Client: What surface does this nanobody cover on its target, a UTRA domain-containing protein from Pseudonocardiaceae?

Target: MLTVHQVRLRHEDELMAIPEVVAVTEHENAEMPLIRVFITGRPQRARIPAVLDGYPVEVLIRRKRPF

Starting binder: QVQLQESGGGLVQAGGSLTLSCAVSGLTNNNYTIGWFRQAPGKEREFVAAISWLVGSTYYTDSVKGRFTISRDNAKNTVFLQMNSLKPEDTAVYYCAAAGGVLDDDEFKAEDFDYWGQGTQVTVSS

Folding the sequences together gives this model.
Amino acid sequence: MLTVHQVRLRHEDELMAIPEVVAVTEHENAEMPLIRVFITGRPQRARIPAVLDGYPVEVLIRRKRPF
Amino acid sequence: QVQLQESGGGLVQAGGSLTLSCAVSGLTNNNYTIGWFRQAPGKEREFVAAISWLVGSTYYTDSVKGRFTISRDNAKNTVFLQMNSLKPEDTAVYYCAAAGGVLDDDEFKAEDFDYWGQGTQVTVSS
Repeated sequence: MLTVHQVRLRHEDELMAIPEVVAVTEHENAEMPLIRVFITGRPQRARIPAVLDGYPVEVLIRRKRPF
Repeated sequence: QVQLQESGGGLVQAGGSLTLSCAVSGLTNNNYTIGWFRQAPGKEREFVAAISWLVGSTYYTDSVKGRFTISRDNAKNTVFLQMNSLKPEDTAVYYCAAAGGVLDDDEFKAEDFDYWGQGTQVTVSS
């Protein structure tokens, strides 16, 4: 089975090609390994998969802050 | 479409406990943040607690840490706020809210949430 690191490497370029995506990382949590996709804007518009090669995908929204 | 319904509010004596429930429907995936906000008379709506739907990460405003616990039901689509050691200053209308995705900071503001319930009144008597 692919590790979460291998899965991130496999999918990173296609995810980063999505205009709203600003970063893709993995989180190696012993209890729940997952892919993190950081976006600007709304997740439903970016159409990011909820699962990649058996790993959950967590979509994190970066917000602009004043200043 | 996402819908949120709060229940469990009421009148309670200081030092008492209440459990609020939020029934959530219409989720299209697992990447939501569900939170509780509260609004006391004459004040702005303030953040209380949040939980990420997918991973279950929890967040609390400082004034409720150690007294309130947010959780989600394994039977799915329900979020709970267990409120212990209630104080008169906890008196407010409590709102359940949802944001699409996990918010990438530790400051939760009402404008970050897209969907809102009707609110449930919590009154803590001294």

Consultant: The site spans strands, a short stretch of helix and nearby loops, mixing hydrophobic and charged side chains. All structures and outcomes here are computed predictions, not measurements, and real binding may differ. Each step edits the parent, the best design so far.

Client: What does lysine in place of Leu54 do in the binder's CDR2?

Consultant: The starting design has no reliable placement on the target, so the leucine's contacts are unknown. The edit is expected to hurt, with no pose to explain why.

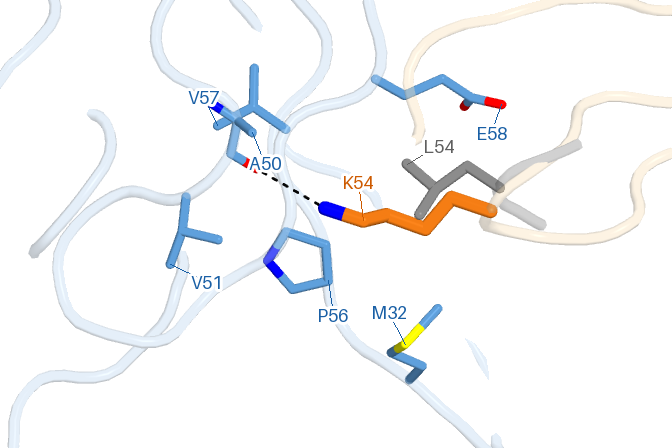
Lysine (orange) in place of Leu54 (gray), with target residues in blue, including Met32 and Glu58. Here and below, any dashes link polar atoms that lie close in one sampled model; the text follows the consensus of the predictions, so the two can differ.

Client: And alanine in place of Asp112, in CDR3?

Consultant: The aspartate's partners are unknown too. Removing its charge is predicted to be deleterious, and placement stays uncertain.

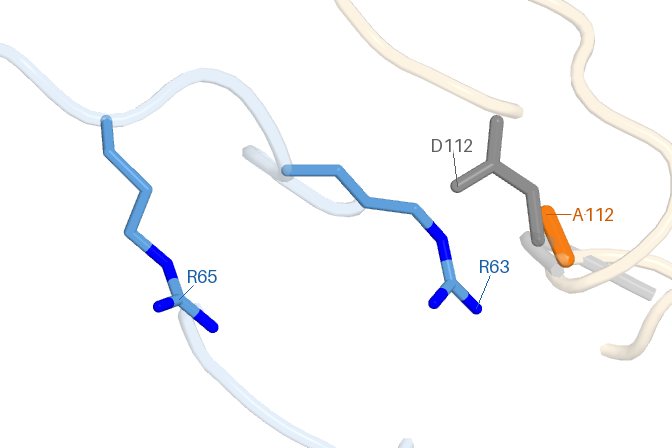
Alanine in place of Asp112, with target Arg63 and Arg65.

Client: What about aspartate in place of Asn31, isoleucine in place of Val55, glutamate in place of Asp105 and phenylalanine in place of Tyr115?

Consultant: These span all three CDRs. Together they are expected to reduce affinity, though no single edit can be blamed.

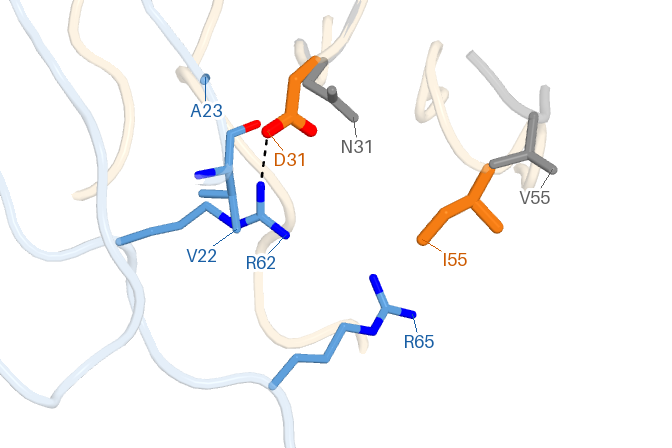
Aspartate in place of Asn31 and isoleucine in place of Val55, with the parent overlaid on the new pose and target Arg62 and Arg65.

Client: Isoleucine in place of Tyr115?

Consultant: This CDR3 edit is predicted to be neutral. The pose remains unresolved, and the parent stays.

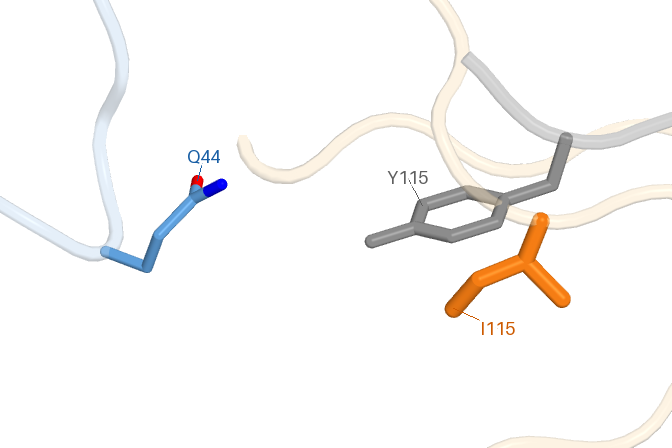
Isoleucine in place of Tyr115, with target Gln44.

Client: Suppose CDR3 takes tyrosine in place of both Gly100 and Val102, methionine in place of Leu103 and asparagine in place of Asp104?

Consultant: Little change is expected. The binder still does not settle, and the set is dropped.

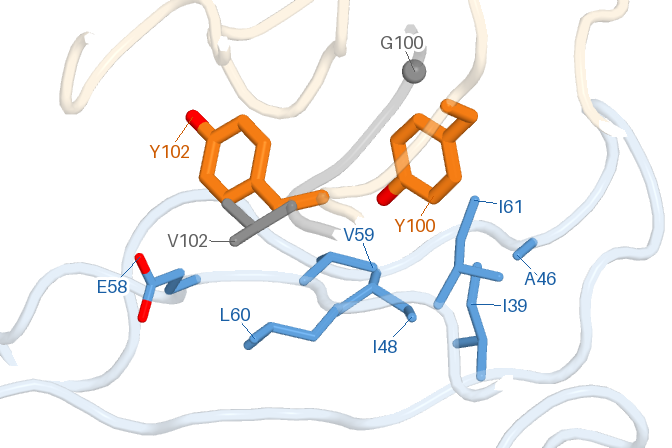
Tyrosines in place of Gly100 and Val102, with target residues including Glu58 through Ile61.

Client: And tyrosine in place of Val102 alone?

Consultant: That is expected to hurt. Its earlier companions may have offset the cost, but no dependable contacts show how.

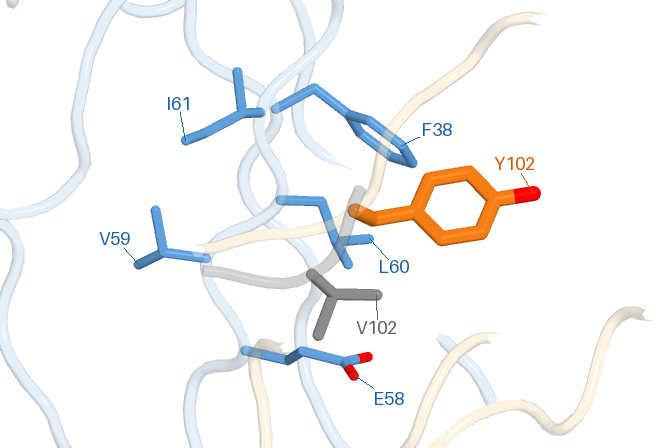
Tyrosine in place of Val102, with target Phe38 and Glu58 through Ile61.

Client: Proline in place of Glu107, also in CDR3?

Consultant: It is predicted to be deleterious. Proline restricts the backbone, though without a trustworthy pose that explanation is a guess.

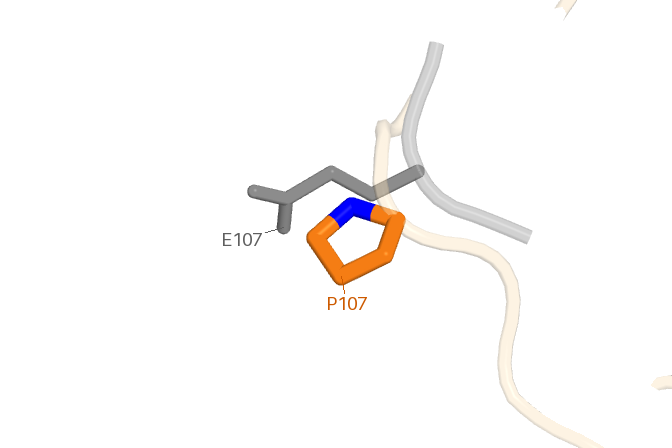
Proline in place of Glu107, with no target residue near enough to draw.

Client: Histidine in place of Asp112?

Consultant: Like alanine, it is expected to reduce affinity. Placement is still unclear, but the two results suggest the carboxylate matters.

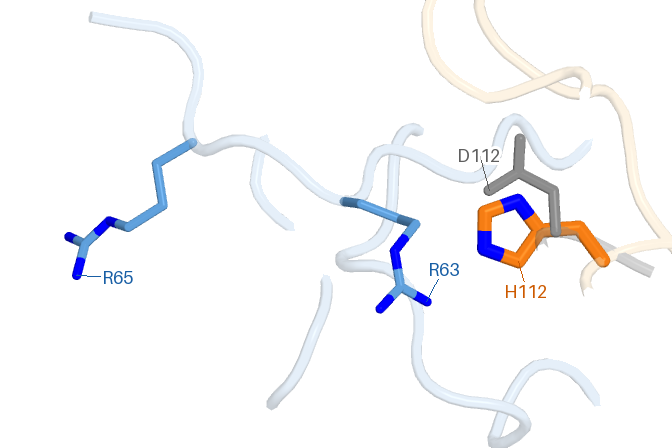
Histidine in place of Asp112, with target Arg63 and Arg65.

Client: How about glutamine in place of Gly100, isoleucine in place of Val102, phenylalanine in place of Asp105 and valine in place of Asp112?

Consultant: The combination is expected to hurt, and its effects cannot be separated. The starting design remains the parent.

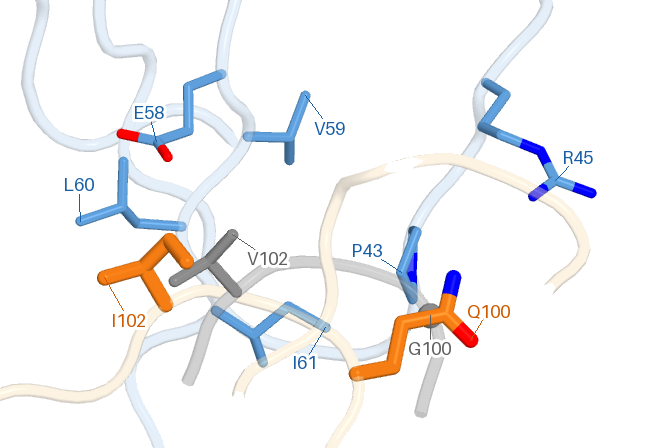
Glutamine in place of Gly100 and isoleucine in place of Val102, with target residues including Pro43 and Leu60.

Client: Serine in place of Val102?

Consultant: The valine has no assignable contacts. Serine is predicted to be beneficial and is carried forward. A credible pose now appears: the serine hydrogen-bonds to target Glu58 and rests against Leu60, while its backbone pairs with those of Val59 and Ile61. A small polar side chain probably lets CDR3 lie along this strand while engaging the acid.

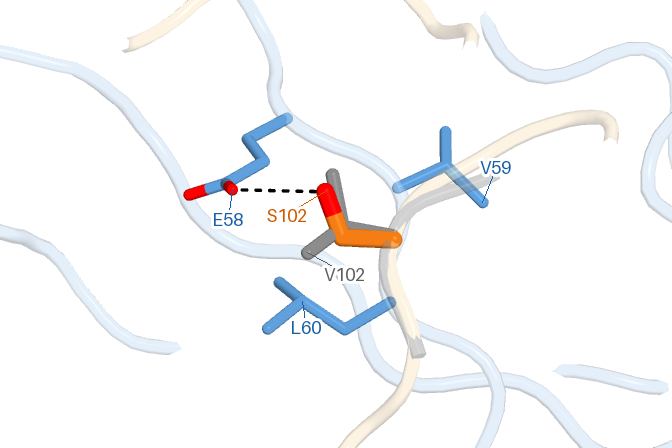
Serine in place of Val102, with target Glu58, Val59 and Leu60.

Client: What of phenylalanine in place of Ala99, alanine in place of Asp105, arginine in place of Lys109 and asparagine in place of Asp114?

Consultant: In the parent's CDR3, Ala99 has no lasting contact, Asp105 forms salt bridges with target Arg63 and Arg65, Lys109 grazes target Arg63, and Asp114 pairs with target Arg42. This step is expected to enhance affinity greatly, and all four edits are kept.

Phe99 packs against target Ile61, Ala105 only brushes target Arg63, Arg109 lies against that same arginine despite their like charges, and Asn114 has no steady partner. Binder Ser102 gains packing with target Glu58, while binder Asn31 and Leu103 lose contacts along the strand. New hydrophobic packing may outweigh the lost salt bridges, but no edit can be credited alone.

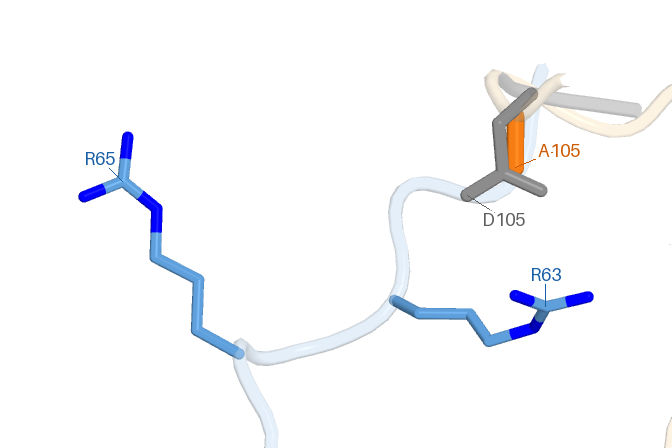
Alanine in place of Asp105, with target Arg63 and Arg65.

Client: And glutamine in place of Gly100 by itself?

Consultant: The glycine just skims target Pro43 and Ile61. Glutamine is expected to help and joins the parent. It packs against Pro43 and Gln44 on the target's helix and hydrogen-bonds to Gln44, apparently spanning a gap glycine leaves open. Its earlier appearance in an unfavorable set involved other edits and a different parent.

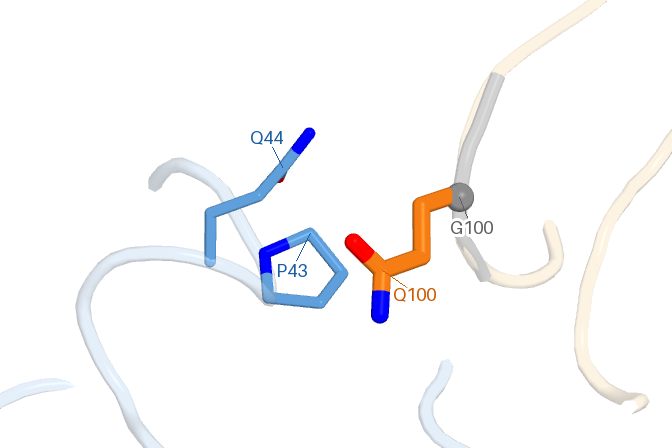
Glutamine in place of Gly100, with target Pro43 and Gln44.

Client: Tryptophan in place of Asp104?

Consultant: This CDR3 aspartate sits against target Phe38 and Arg62, forms a salt bridge with Arg62 and pairs backbones with Ile61. The edit is predicted to be deleterious. The pose shifts, with tryptophan lying on target Leu60 and Ile61 and making backbone bonds to Val59 and Ile61, while CDR1 contacts rearrange. The new packing probably cannot repay the lost charge pair.

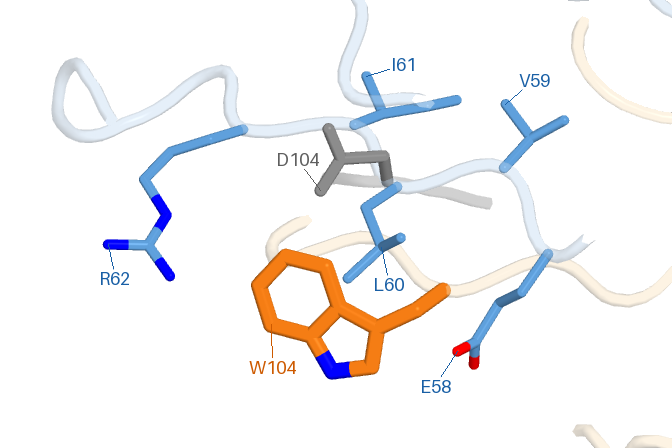
Tryptophan in place of Asp104, with the parent overlaid on the new pose and target Glu58 through Arg62.

Client: Alanine in place of Ser102?

Consultant: The serine hydrogen-bonds to target Glu58, besides packing and pairing along the strand. Alanine is expected to reduce affinity. It keeps the packing and backbone bonds, which points to the hydroxyl's hydrogen bond as the important loss.

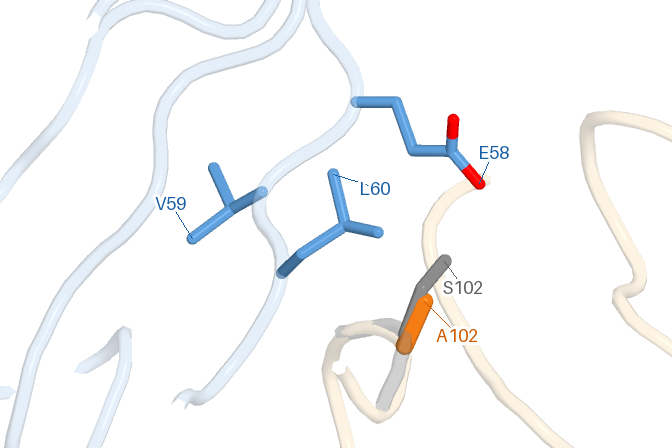
Alanine in place of Ser102, with target Glu58, Val59 and Leu60.

Client: Tryptophan in place of Arg109?

Consultant: The arginine leans on target Arg63, positive beside positive. The swap is predicted to be neutral, so the parent stands. Tryptophan packs there too, without the like charge, suggesting that repulsion costs little here.

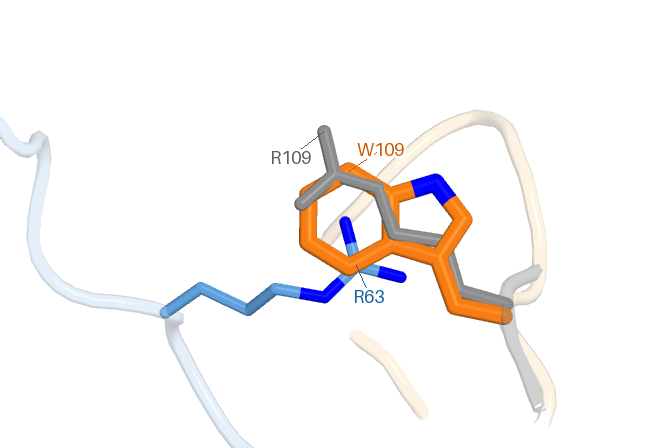
Tryptophan in place of Arg109, with target Arg63.

Client: What about arginine in place of Ser102?

Consultant: The serine is tucked against target Glu58 and Leu60. A large reduction in affinity is expected. Arginine keeps the backbone pairing and forms a salt bridge with Glu58, but comes close to the positive target Arg36. Binder Asn114 also loses a hydrogen bond it makes to target Arg42 in this parent. Bulk and repulsion likely outweigh the salt bridge.

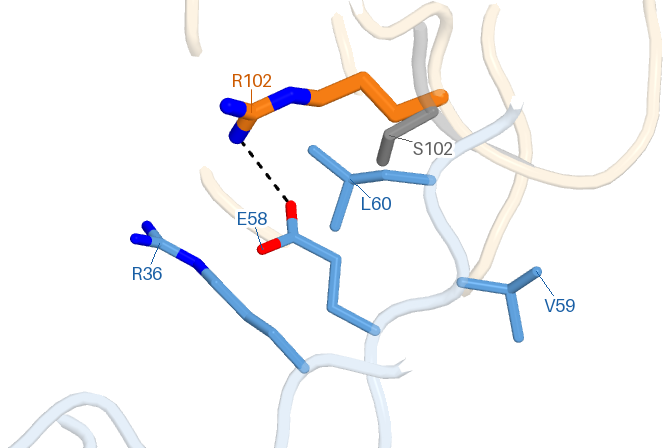
Arginine in place of Ser102, with target Arg36, Glu58 and Leu60.

Client: Tryptophan in place of Asn114?

Consultant: The asparagine's contact is that hydrogen bond to target Arg42. This edit is expected to hurt. The ring packs against Arg42, but the backbones of binder Glu111 and Asp112 lose their bonds to that arginine, and binder Tyr115 loses its bond to target Gln44. Bulk seems to disrupt a polar network.

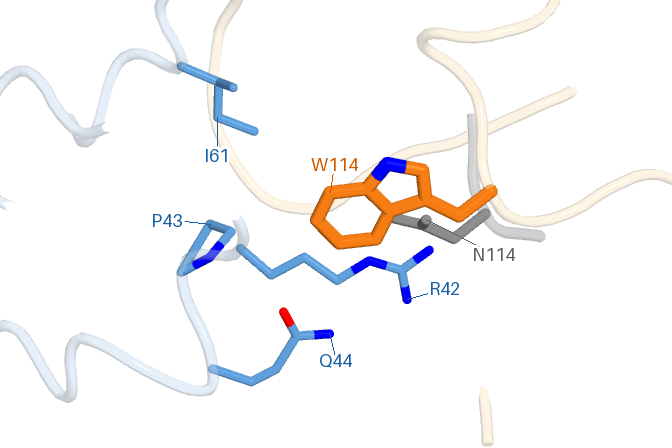
Tryptophan in place of Asn114, with target Arg42, Pro43, Gln44 and Ile61.

Client: Arginine in place of Asp112?

Consultant: In this parent, the aspartate forms a salt bridge with target Arg63, and its backbone bonds to target Arg42. Reversing the charge is predicted to be strongly deleterious, and the binder no longer has a reliable pose. Repulsion from those arginines is plausible, and a need for the acid would also fit the earlier replacements here.

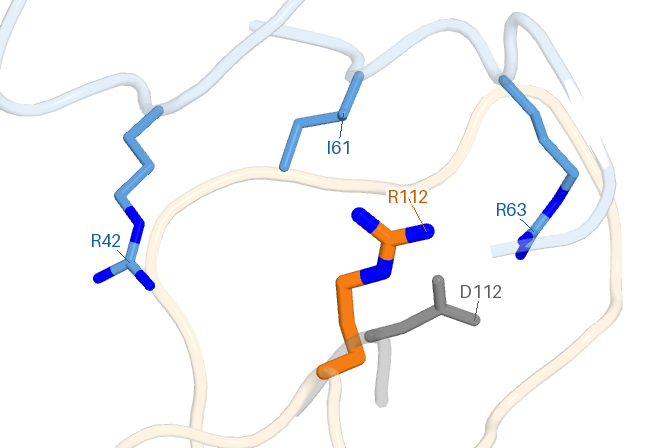
Arginine in place of Asp112, with target Arg42, Ile61 and Arg63.

Client: Methionine in place of Leu54?

Consultant: The leucine rests on target Met32 and Glu58. Affinity is expected to stay about the same, so leucine remains. Methionine touches target Pro56, Val57 and Glu58, while binder Tyr115 loses its bond to target Gln44. Either hydrophobic side chain seems to fit.

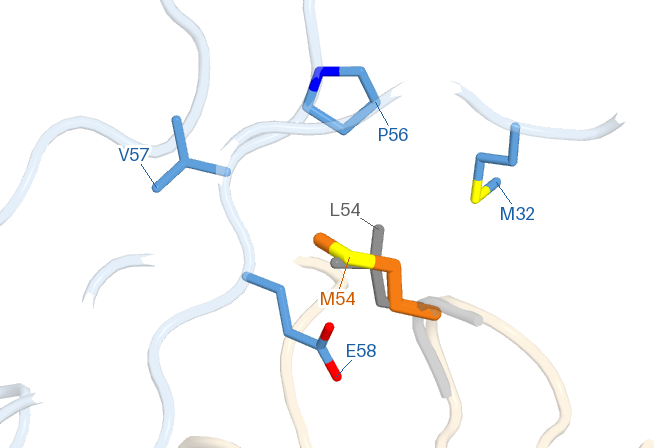
Methionine in place of Leu54, with target Met32, Pro56, Val57 and Glu58.

Client: Which design comes out best overall?

Consultant: The one carrying Phe99, Gln100, Ser102, Ala105, Arg109 and Asn114, all in CDR3. It is predicted to be far better than the start, with a confidently modelled interface.

Final binder: QVQLQESGGGLVQAGGSLTLSCAVSGLTNNNYTIGWFRQAPGKEREFVAAISWLVGSTYYTDSVKGRFTISRDNAKNTVFLQMNSLKPEDTAVYYCAAFQGSLDADEFRAEDFNYWGQGTQVTVSS

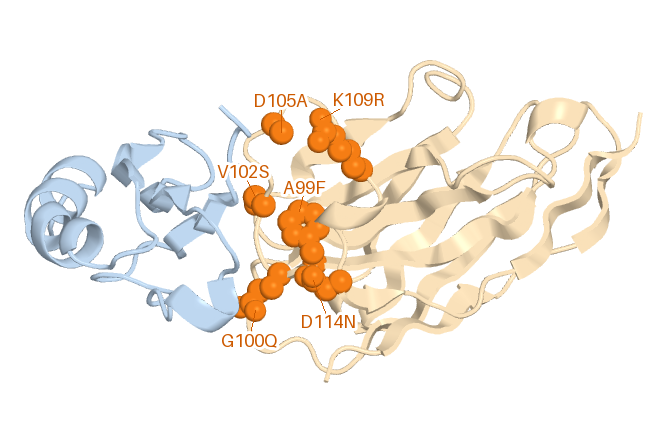
The final complex, target pale blue and binder pale orange, with side chains that differ from the start as orange spheres.

Client: So what does this target want from a binder?

Consultant: The predictions favor a CDR3 whose backbone pairs with the target strand at Val59 and Ile61, with a small hydrogen-bonding serine at binder position 102 facing target Glu58. They favor aspartates at binder positions 104 and 112, opposite target Arg62 and Arg63, and glutamine at 100 to reach the target's helix. A compact polar residue at 114 suits the network around target Arg42. Phenylalanine at 99 covers target Ile61, though its own contribution is untested, and binder positions 54 and 109 each tolerate another sizeable side chain.

They disfavor enlarging binder Ser102 or removing its hydroxyl, putting tryptophan at 104 or 114, and giving up the acid at 112. Above all, they argue against arginine at 102 or 112, where the target already has positive charge nearby.